Side-chain preferences of a nanobody modelled against an HPF/RaiA family protein

The starting design was a nanobody (VHH) that sat across the strands of its target, an HPF/RaiA family ribosome-associated protein from Actinomycetes, and reached a neighbouring loop and helix. All structures and binding effects described here were computed, and none was measured.

Target sequence: MHETHRDWSEPAFLTSGPVTEDERAAAREAVRAALEGTRETVRSVRVTLSVIDDPSLPRPALAQAVVEVGGGRLRAQAAARDLTEAIDLLRRRLSVRTACLRAG

Starting design: DVQLVESGGGLVQAGGSLRLSCAASGFTISDYYMYWGRQAPGKGREWVSGIADDDEWIWYAKSVKGRFTISRDNAKNTLYLQMNNLKPEDTALYYCARIVLDYGLHIYWGQGTQVTVSS

Modelled complex:
């Protein structure tokens, strides 16, 4: 049996560079928390976590969420010195964008 | 499709100024972290400056801070690098870069524009 439906509590993950299971779990929770207040049906969530191996970059840790919700799509991206910080910034940016759905 | 085209390079005397442009098509530059990088002859590529998508963060490498200014014009979908007080060690091929995470990490570089600073 091939499953094509995704529960929004179970995001699709793409990772590159050194990403730990704790960081994956933190990102899952960050997205869940940011979407908690939405009235719209979440159809899918895709999360990308990456660390660029380049010591000259000031923000080599990257996090992005793409959420298909209602009739549209939300996208939030964050870069920081490490993934813990990037994930927290992602949560905050996604929360703002989720709140804008209610205002519209 | 997605394209980054740099321009504005050239030959300039030390102490001079140039403004580089990076015209973007196929995407909206204000949706992404955008960077300038450069590669001098016989050296590896290095990051020069970056600008955040929507939080006004701007960064410069130590070697160019105070002399270079990154900016963008969202109406023209164009990224800029104003380079003042140029030095021979600034001689390099300059690239703009777009960092994309949609299908994993991808960095899209333009073709580059040559800056040559003579003494």
């Amino acid at each position: 049996m091939h499953e094509t439906h995704r529960d929004w509590s179970e995001p699709a993950f793409l990772t590159s560079g050194p990403v730990t299971e704790d960081e994956r779990a933190a990102a899952r929770e960050a997205v869940r928390a940011a979407l908690e207040g939405t009235r719209e049906t979440v159809r899918s969530v895709r999360v990308t976590l990456s660390v660029i191996d380049d010591p000259s970059l000031p923000r080599p840790a990257l996090a992005q969420a793409v959420v298909e919700v209602g009739g549209g799509r939300l996208r939030a991206q964050a870069a920081a010195r490490d993934l813990t910080e990037a994930i927290d910034l992602l949560r905050r940016r996604l929360s703002v964008r989720t709140a804008c759905l209610r205002a519209g | 499709d997605v394209q980054l085209v740099e321009s504005g390079g050239g030959l300039v005397q030390a102490g001079g100024s140039l403004r580089l442009s990076c015209a973007a098509s196929g995407f909206t530059i204000s949706d992404y972290y955008m960077y300038w990088g450069r590669q001098a002859p016989g050296k590896g590529r290095e990051w020069v400056s970056g600008i955040a998508d929507d939080d006004e963060w701007i960064w410069y490498a130590k070697s160019v801070k105070g002399r270079f200014t990154i900016s963008r014009d969202n109406a023209k979908n164009t990224l800029y690098l104003q380079m003042n007080n140029l030095k021979p060690e600034d001689t390099a091929l300059y690239y703009c870069a777009r960092i994309v995470l949609d299908y994993g990490l991808h960095i899209y570089w333009g073709q580059g524009t040559q800056v040559t600073v003579s003494s």

Residues are numbered sequentially along each chain, without an antibody scheme. In the binder's CDR1, Tyr33 lay on the target strand from Gln77 to Ala79. Binder Tyr35, Trp47, Trp57 and Trp59 gathered around the target loop from Asp54 to Arg59, while Asp53 and Asp54 of CDR2 paired with Arg93 on the target helix. From CDR3, Leu101 and Leu105 rested on the target's strands and Ile52, respectively, and Asp102 engaged target Gln64 and Arg75. Each trial was made on, and compared with, the best design so far, called the template.

Trial 1, Trp57Glu + Ile107Ser, came out far behind in the prediction. Binder Trp57 had lain against target Pro58 and Arg59, whereas Ile107 had no lasting contact, and the variant could not be placed reliably. Losing the aromatic cover of the loop was a plausible cause, although the two edits were not separated.

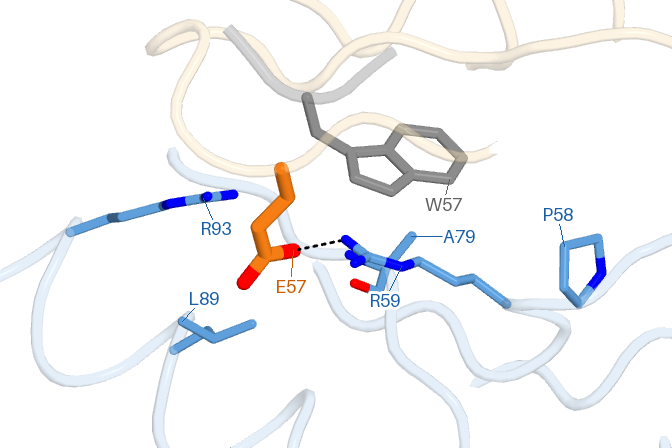
Trp57Glu is shown near target Pro58, Arg59 and Ala79, with the old side chain gray, the new one orange and target residues blue. These views use one predicted model apiece and draw its polar contacts as dashes; the text follows the consensus of the predictions, so the two can differ.

In trial 2, Tyr35Lys had a strongly negative predicted effect. The CDR1 tyrosine had rested on target Leu57, and with lysine no dependable binding arrangement emerged. A flexible, charged side chain was probably a poor substitute for a ring beside this leucine.

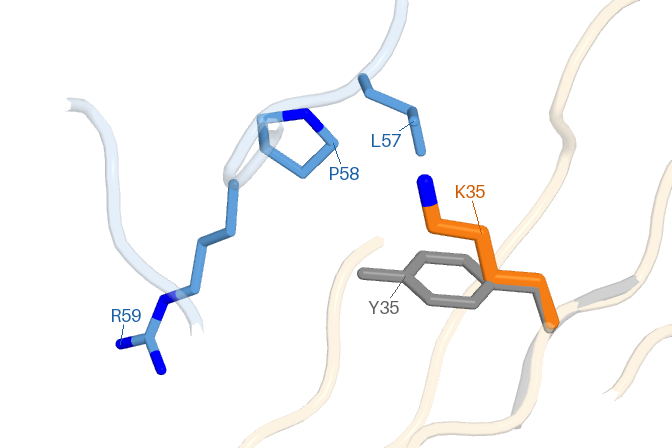
Tyr35Lys is superposed on the template's pose, beside target Leu57, Pro58 and Arg59.

Tyr33Met, in trial 3, came out ahead in the prediction and was carried forward. Methionine kept the packing on target Gln77, Ala78 and Ala79 and added Leu62, but gave up the tyrosine's hydrogen bonds to Arg93 and the Ala79 backbone. Nearby, the backbone of binder Asp31 gained a hydrogen bond to target Arg75. A pliable side chain may have let CDR1 settle differently, though the contacts did not show why this outweighed the lost bonds.

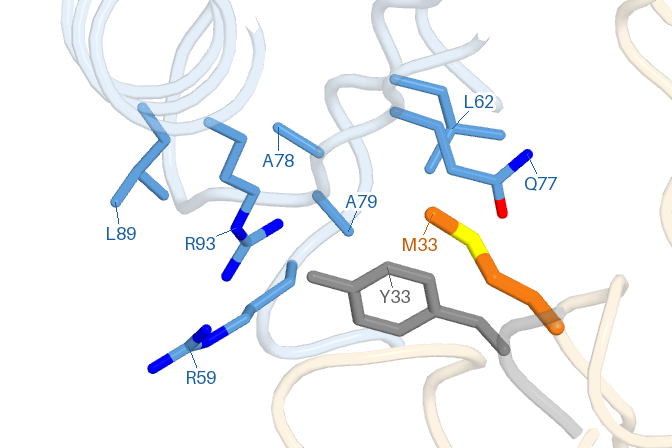
Tyr33Met is shown with target Leu62, Gln77, Ala78, Ala79 and Arg93.

Trial 4 combined Ala52Asp + Trp59Ala, and the prediction put it far behind. Binder Trp59 had covered target Leu57 and Pro58, Ala52 had made no stable contact, and the variant's position was uncertain. Either the removal of a large ring or the added charge in CDR2 could have been responsible.

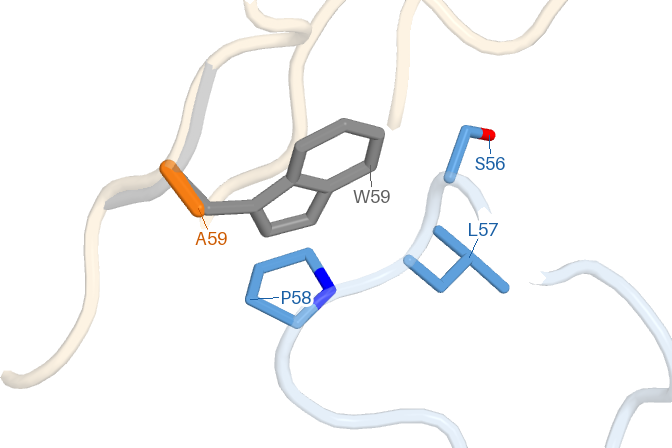
Trp59Ala is overlaid on the template's pose, next to target Ser56, Leu57 and Pro58.

For Ile99Val + Asp102Gly, trial 5, the predicted effect was strongly negative. Binder Ile99 had only grazed target Leu62, but Asp102 had held a hydrogen bond to target Gln64 and a salt bridge to Arg75. No convincing complex was obtained. Glycine can supply neither side-chain interaction and may also have loosened CDR3, although its effect was not isolated.

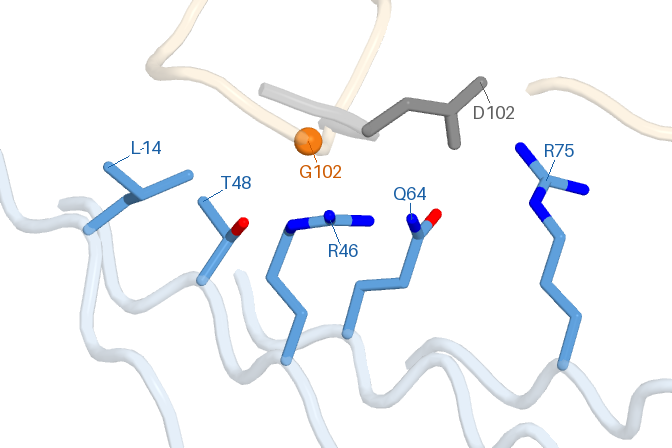
Asp102Gly is superposed on the template's pose, near target Thr48, Gln64 and Arg75.

Trial 6, Tyr32Ile + Leu105Asp, fell behind in the prediction. Binder Tyr32 had leaned on target Arg75, whereas isoleucine merely brushed Gln77, and the bond from binder Asp31 to Arg75 disappeared. Aspartate at binder position 105 kept none of the leucine's contact with target Ser50 and Ile52. Both edits thus removed packing, and either could have contributed.

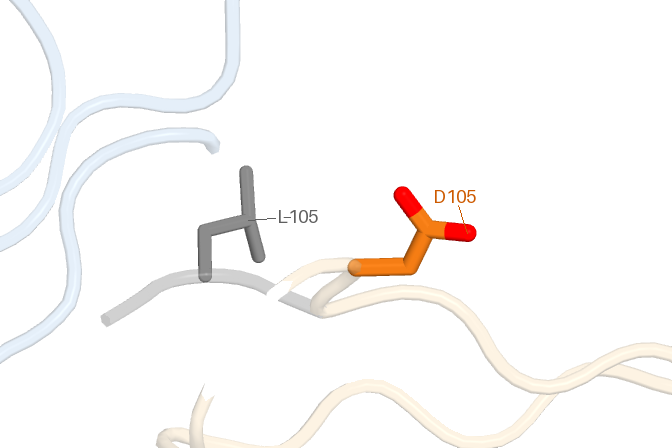
Leu105Asp is shown with the old binder laid onto the new pose and no target residue near enough to draw.

In trial 7, the predicted effect of Asp31Ser + Trp59Ala was negative. Binder Ser31 preserved the backbone hydrogen bond to target Arg75, while Ala59 still met target Pro58 but no longer reached Leu57. Reduced cover of the loop was the more visible cost. The milder result than in trial 4 suggested that Ala52Asp had added to the damage there.

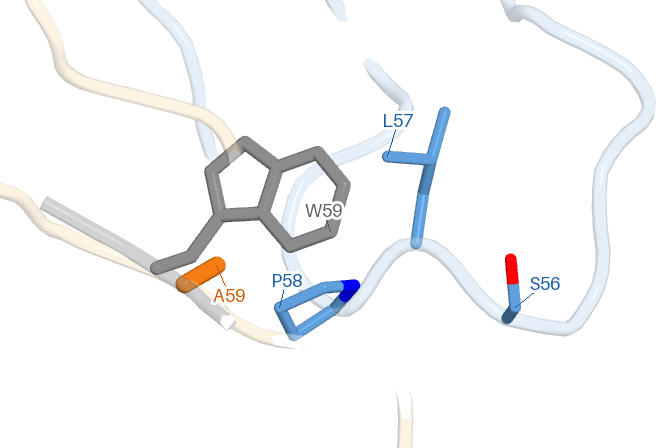
Trp59Ala is shown beside target Ser56, Leu57 and Pro58.

Asp53Pro + Glu56Asp, in trial 8, had a positive predicted effect, and both edits joined Met33 in the template. Binder Asp53 had by then only rested against target Gln77. Proline kept that contact, lay against target Arg93 and hydrogen-bonded to it through the backbone. Binder Asp56 formed a salt bridge with the same arginine, where the longer glutamate had found no steady partner. In CDR1, Asp31 traded its bond to target Arg75 for a salt bridge with Arg97, and Tyr32 gained a hydrogen bond to Arg75. Together, a rigid proline and a shorter acid may have fitted CDR2 more closely to the basic helix.

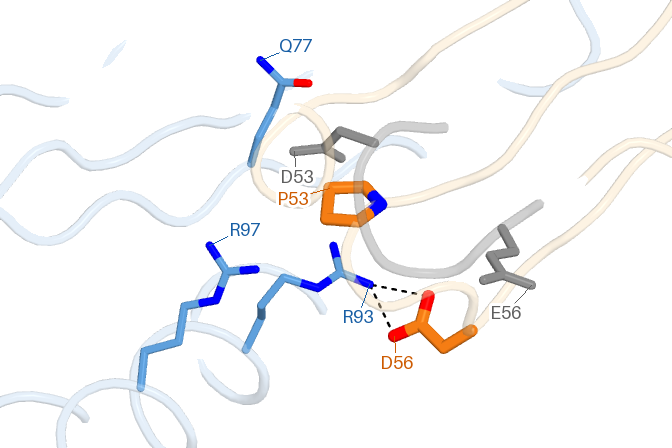
Asp53Pro + Glu56Asp is shown with target Gln77, Arg93 and Arg97.

Trial 9, Trp59Glu, came out far behind this template in the prediction. Glutamate still touched target Pro58 and even paired with Arg59. However, the links from binder Asp31, Tyr32 and Trp47 to target Arg97, Arg75 and Asp54, respectively, were lost. A new salt bridge apparently could not replace a broad ring at this loop.

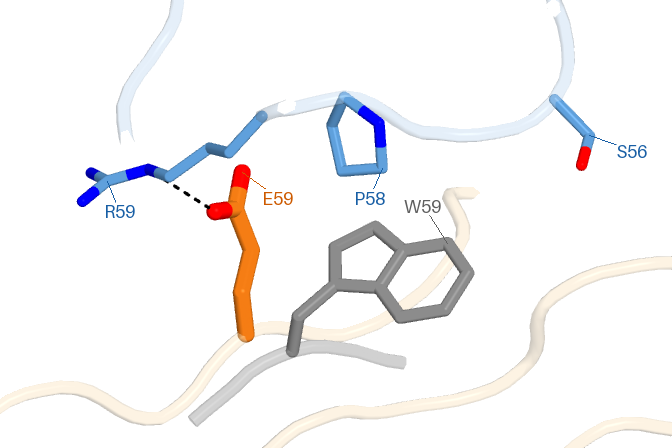
Trp59Glu is shown near target Ser56, Pro58 and Arg59.

With Asp31Ser + Leu105Val in trial 10, the predicted effect was strongly negative. Valine retained the contact with target Ile52 and added Leu62, but serine gave up the salt bridge to target Arg97. Binder Pro53 and Ile99 also lost packing on target Gln77 and Leu62, respectively. Unlike in trial 7, the acid at position 31 now had a partner, which may have made its removal more costly.

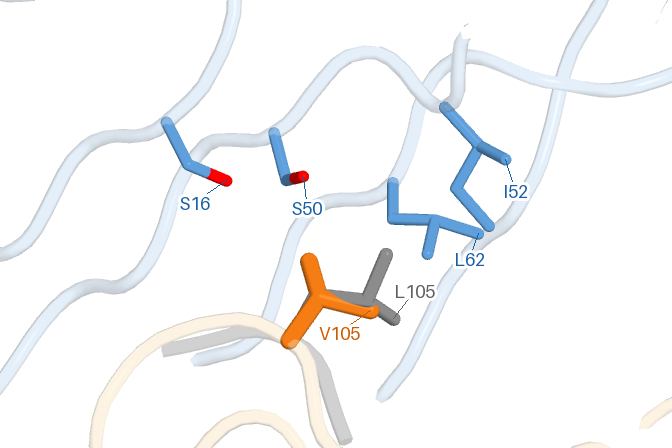
Leu105Val is shown among target Ser16, Ser50, Ile52 and Leu62.

Trial 11, Asp31Ser + Pro53Gln, finished far behind in the prediction. Binder position 31 again lost its salt bridge to target Arg97. Glutamine reached the target backbone at Arg75 and Gln77 and touched Arg97, but lacked the proline's hold on Arg93. The new hydrogen bonds seemed not to compensate for those losses on the helix.

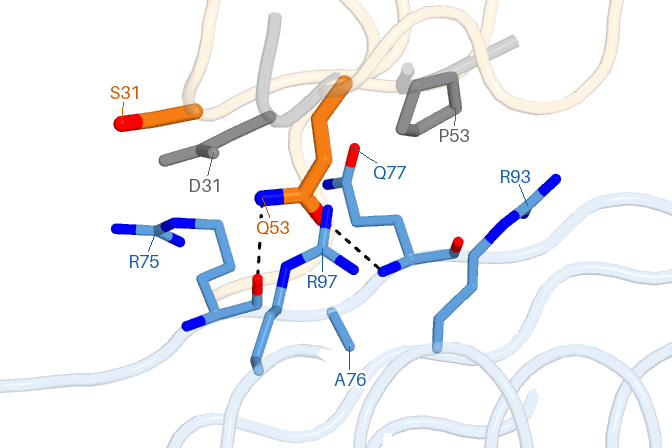
Asp31Ser + Pro53Gln is shown with target Arg75, Gln77, Arg93 and Arg97.

In trial 12, Tyr35Arg + Asp54Ser gave a strongly negative predicted effect. Binder Tyr35 had contacted target Leu57, and binder Asp54 had bridged target Arg93 and Arg97. The variant had no well-defined placement. Both edits made the binder more positive against an arginine-rich surface, and the result echoed that of lysine at position 35.

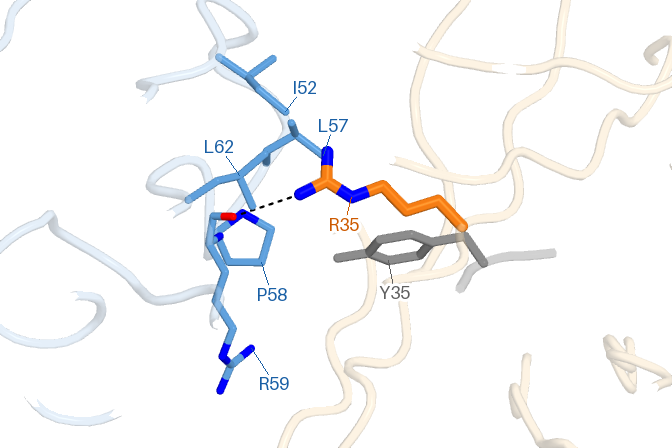
Tyr35Arg is shown near target Leu57, Pro58 and Arg59.

Trp57Met + Leu105Asp, trial 13, came out far behind in the prediction. The original side chains had covered target Pro58 and Arg59, and Ile52, respectively, and without them the binder could not be positioned with confidence. The loss of two packing surfaces at once was a likely explanation, consistent with trials 1 and 6.

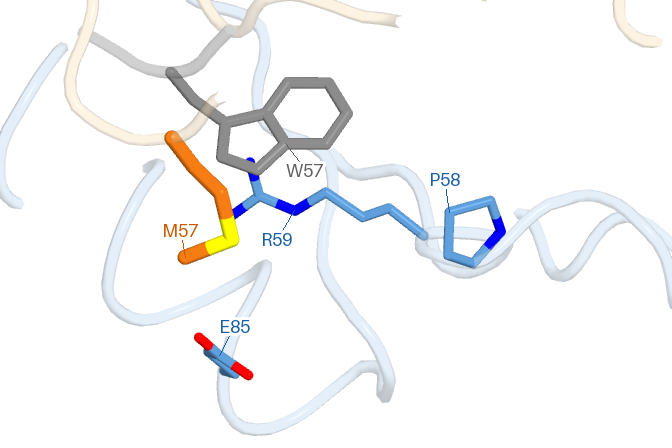
Trp57Met is shown with target Pro58, Arg59 and Glu85.

Trial 14 made the edit Val100Thr, whose predicted effect was negative. Both side chains only skimmed target Gln77. Next to them, binder Leu101 exchanged target Gln77 for Ala63, and binder Asp102 lost a backbone hydrogen bond to target Arg46. The added hydroxyl may have shifted CDR3, since the direct contact explained little.

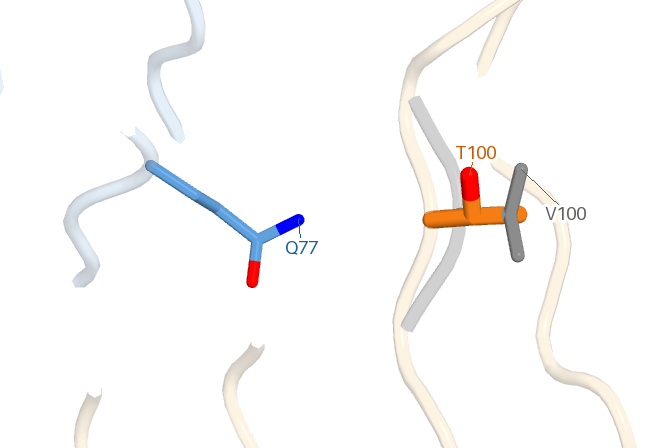
Val100Thr is shown beside target Gln77.

In trial 15, Ser30Thr + Pro53Val came out behind in the prediction. Threonine lost the serine's faint contact with target Arg97, and valine only brushed target Gln77, leaving Arg93. Binder Asp55 acquired a salt bridge to Arg93, but Asp31 and Asp56 lost theirs to the helix. Proline's backbone constraint may therefore have mattered more than its nonpolar character, although the edits were not tested apart.

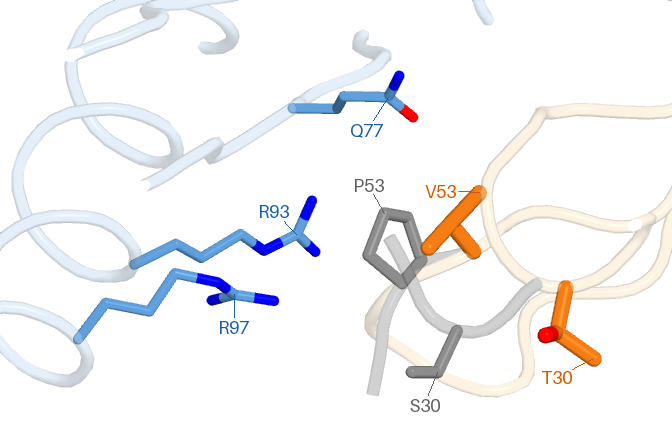
Ser30Thr + Pro53Val is shown with target Gln77, Arg93 and Arg97.

The predicted effect of Asp56Glu + Trp59Ala, trial 16, was strongly negative. Glutamate kept the salt bridge to target Arg93 and alanine still touched Pro58, while binder Pro53 and Ile99 lost packing on target Arg93 and Leu62, respectively. These modest changes did not fully explain the size of the effect, though every variant lacking Trp59 had fallen behind.

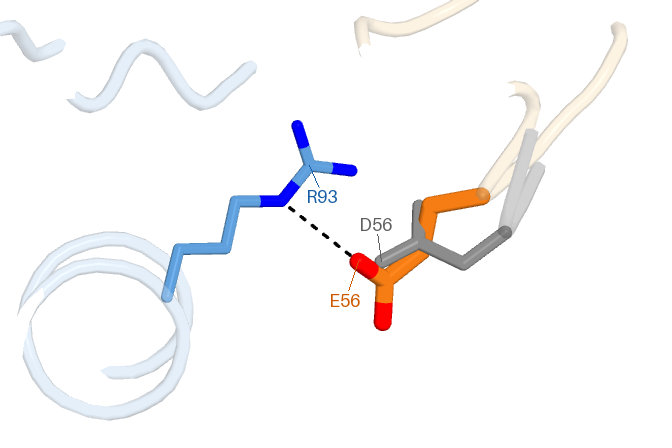
Asp56Glu is shown next to target Arg93.

Trial 17, Ile99Glu + Leu105Gln, landed far behind in the prediction. Binder Ile99 had rested on target Leu62, with a backbone hydrogen bond to Gln77, and Leu105 had rested on target Ile52. No trustworthy arrangement was found for the variant, probably because charged or polar groups suited this nonpolar patch poorly.

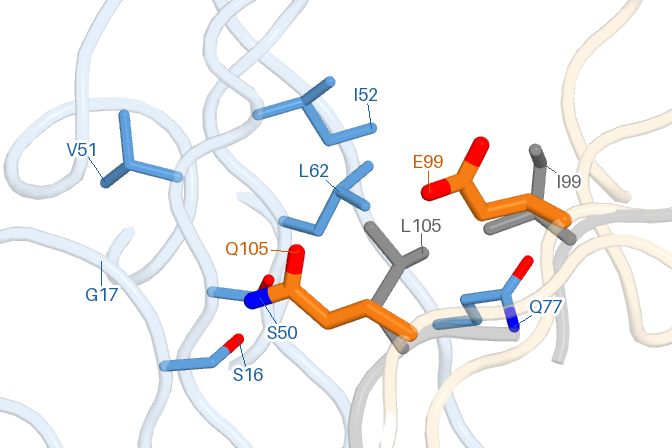
Ile99Glu + Leu105Gln is overlaid on the template's pose, near target Ser50, Ile52, Leu62 and Gln77.

In trial 18, Met33Tyr + Leu105Pro came out ahead in the prediction, and both edits were kept. Tyrosine retained the methionine's backbone bond to target Gln77, widened its packing from Ala79 to include Gln77 and Ala78, and hydrogen-bonded to Arg93 and the Ala79 backbone. Proline kept the leucine's contact with target Ile52 and added Ser50. Because methionine had been preferred in trial 3, the gain could have come from the proline, from a better fit of tyrosine beside the altered CDR2, or from both.

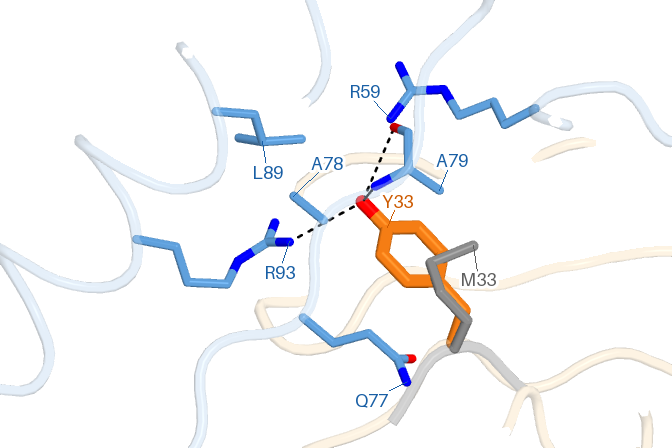
Met33Tyr is shown with target Gln77, Ala78, Ala79 and Arg93.

This variant was the best of the series and came out far ahead of the starting design in the prediction. With position 33 back to tyrosine, it differed from the start by Asp53Pro + Glu56Asp + Leu105Pro, and its interface was modelled with confidence.

Final design: DVQLVESGGGLVQAGGSLRLSCAASGFTISDYYMYWGRQAPGKGREWVSGIAPDDDWIWYAKSVKGRFTISRDNAKNTLYLQMNNLKPEDTALYYCARIVLDYGPHIYWGQGTQVTVSS

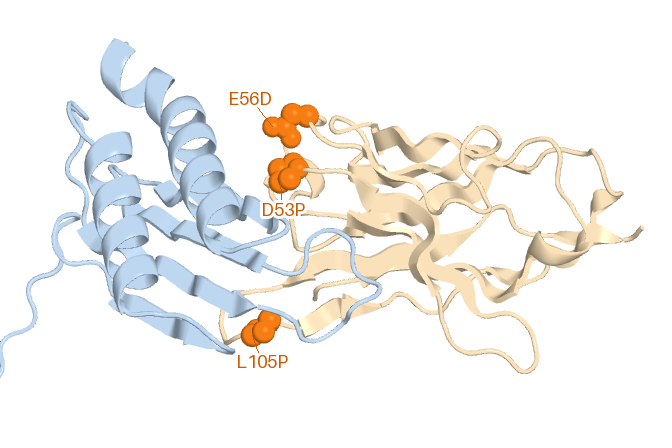
The whole final complex is shown with the target pale blue, the binder pale orange and the side chains that differ from the start as orange spheres.

Overall, the predictions favored a binder matched to three parts of the target. At the helix, target Arg93 and Arg97 were best met by aspartates at binder positions 31, 54 and 56, with proline at 53. At the loop, target Leu57, Pro58 and Arg59 were best covered by the binder's aromatic Tyr35, Trp57 and Trp59, alongside the unvaried Trp47. Along the strands and at target Ile52, the favored binder had tyrosine or methionine at 33, nonpolar residues at 99 to 101 and proline or leucine at 105, with Tyr32 and Asp102 engaging target Arg75. Single edits supported Tyr35, Trp59 and Val100 directly, whereas most other preferences rested on paired edits or contacts alone. The predictions disfavored shrinking or charging the aromatic residues at the loop, putting polar side chains at the nonpolar CDR3 positions, and removing acids that were paired with the target's arginines.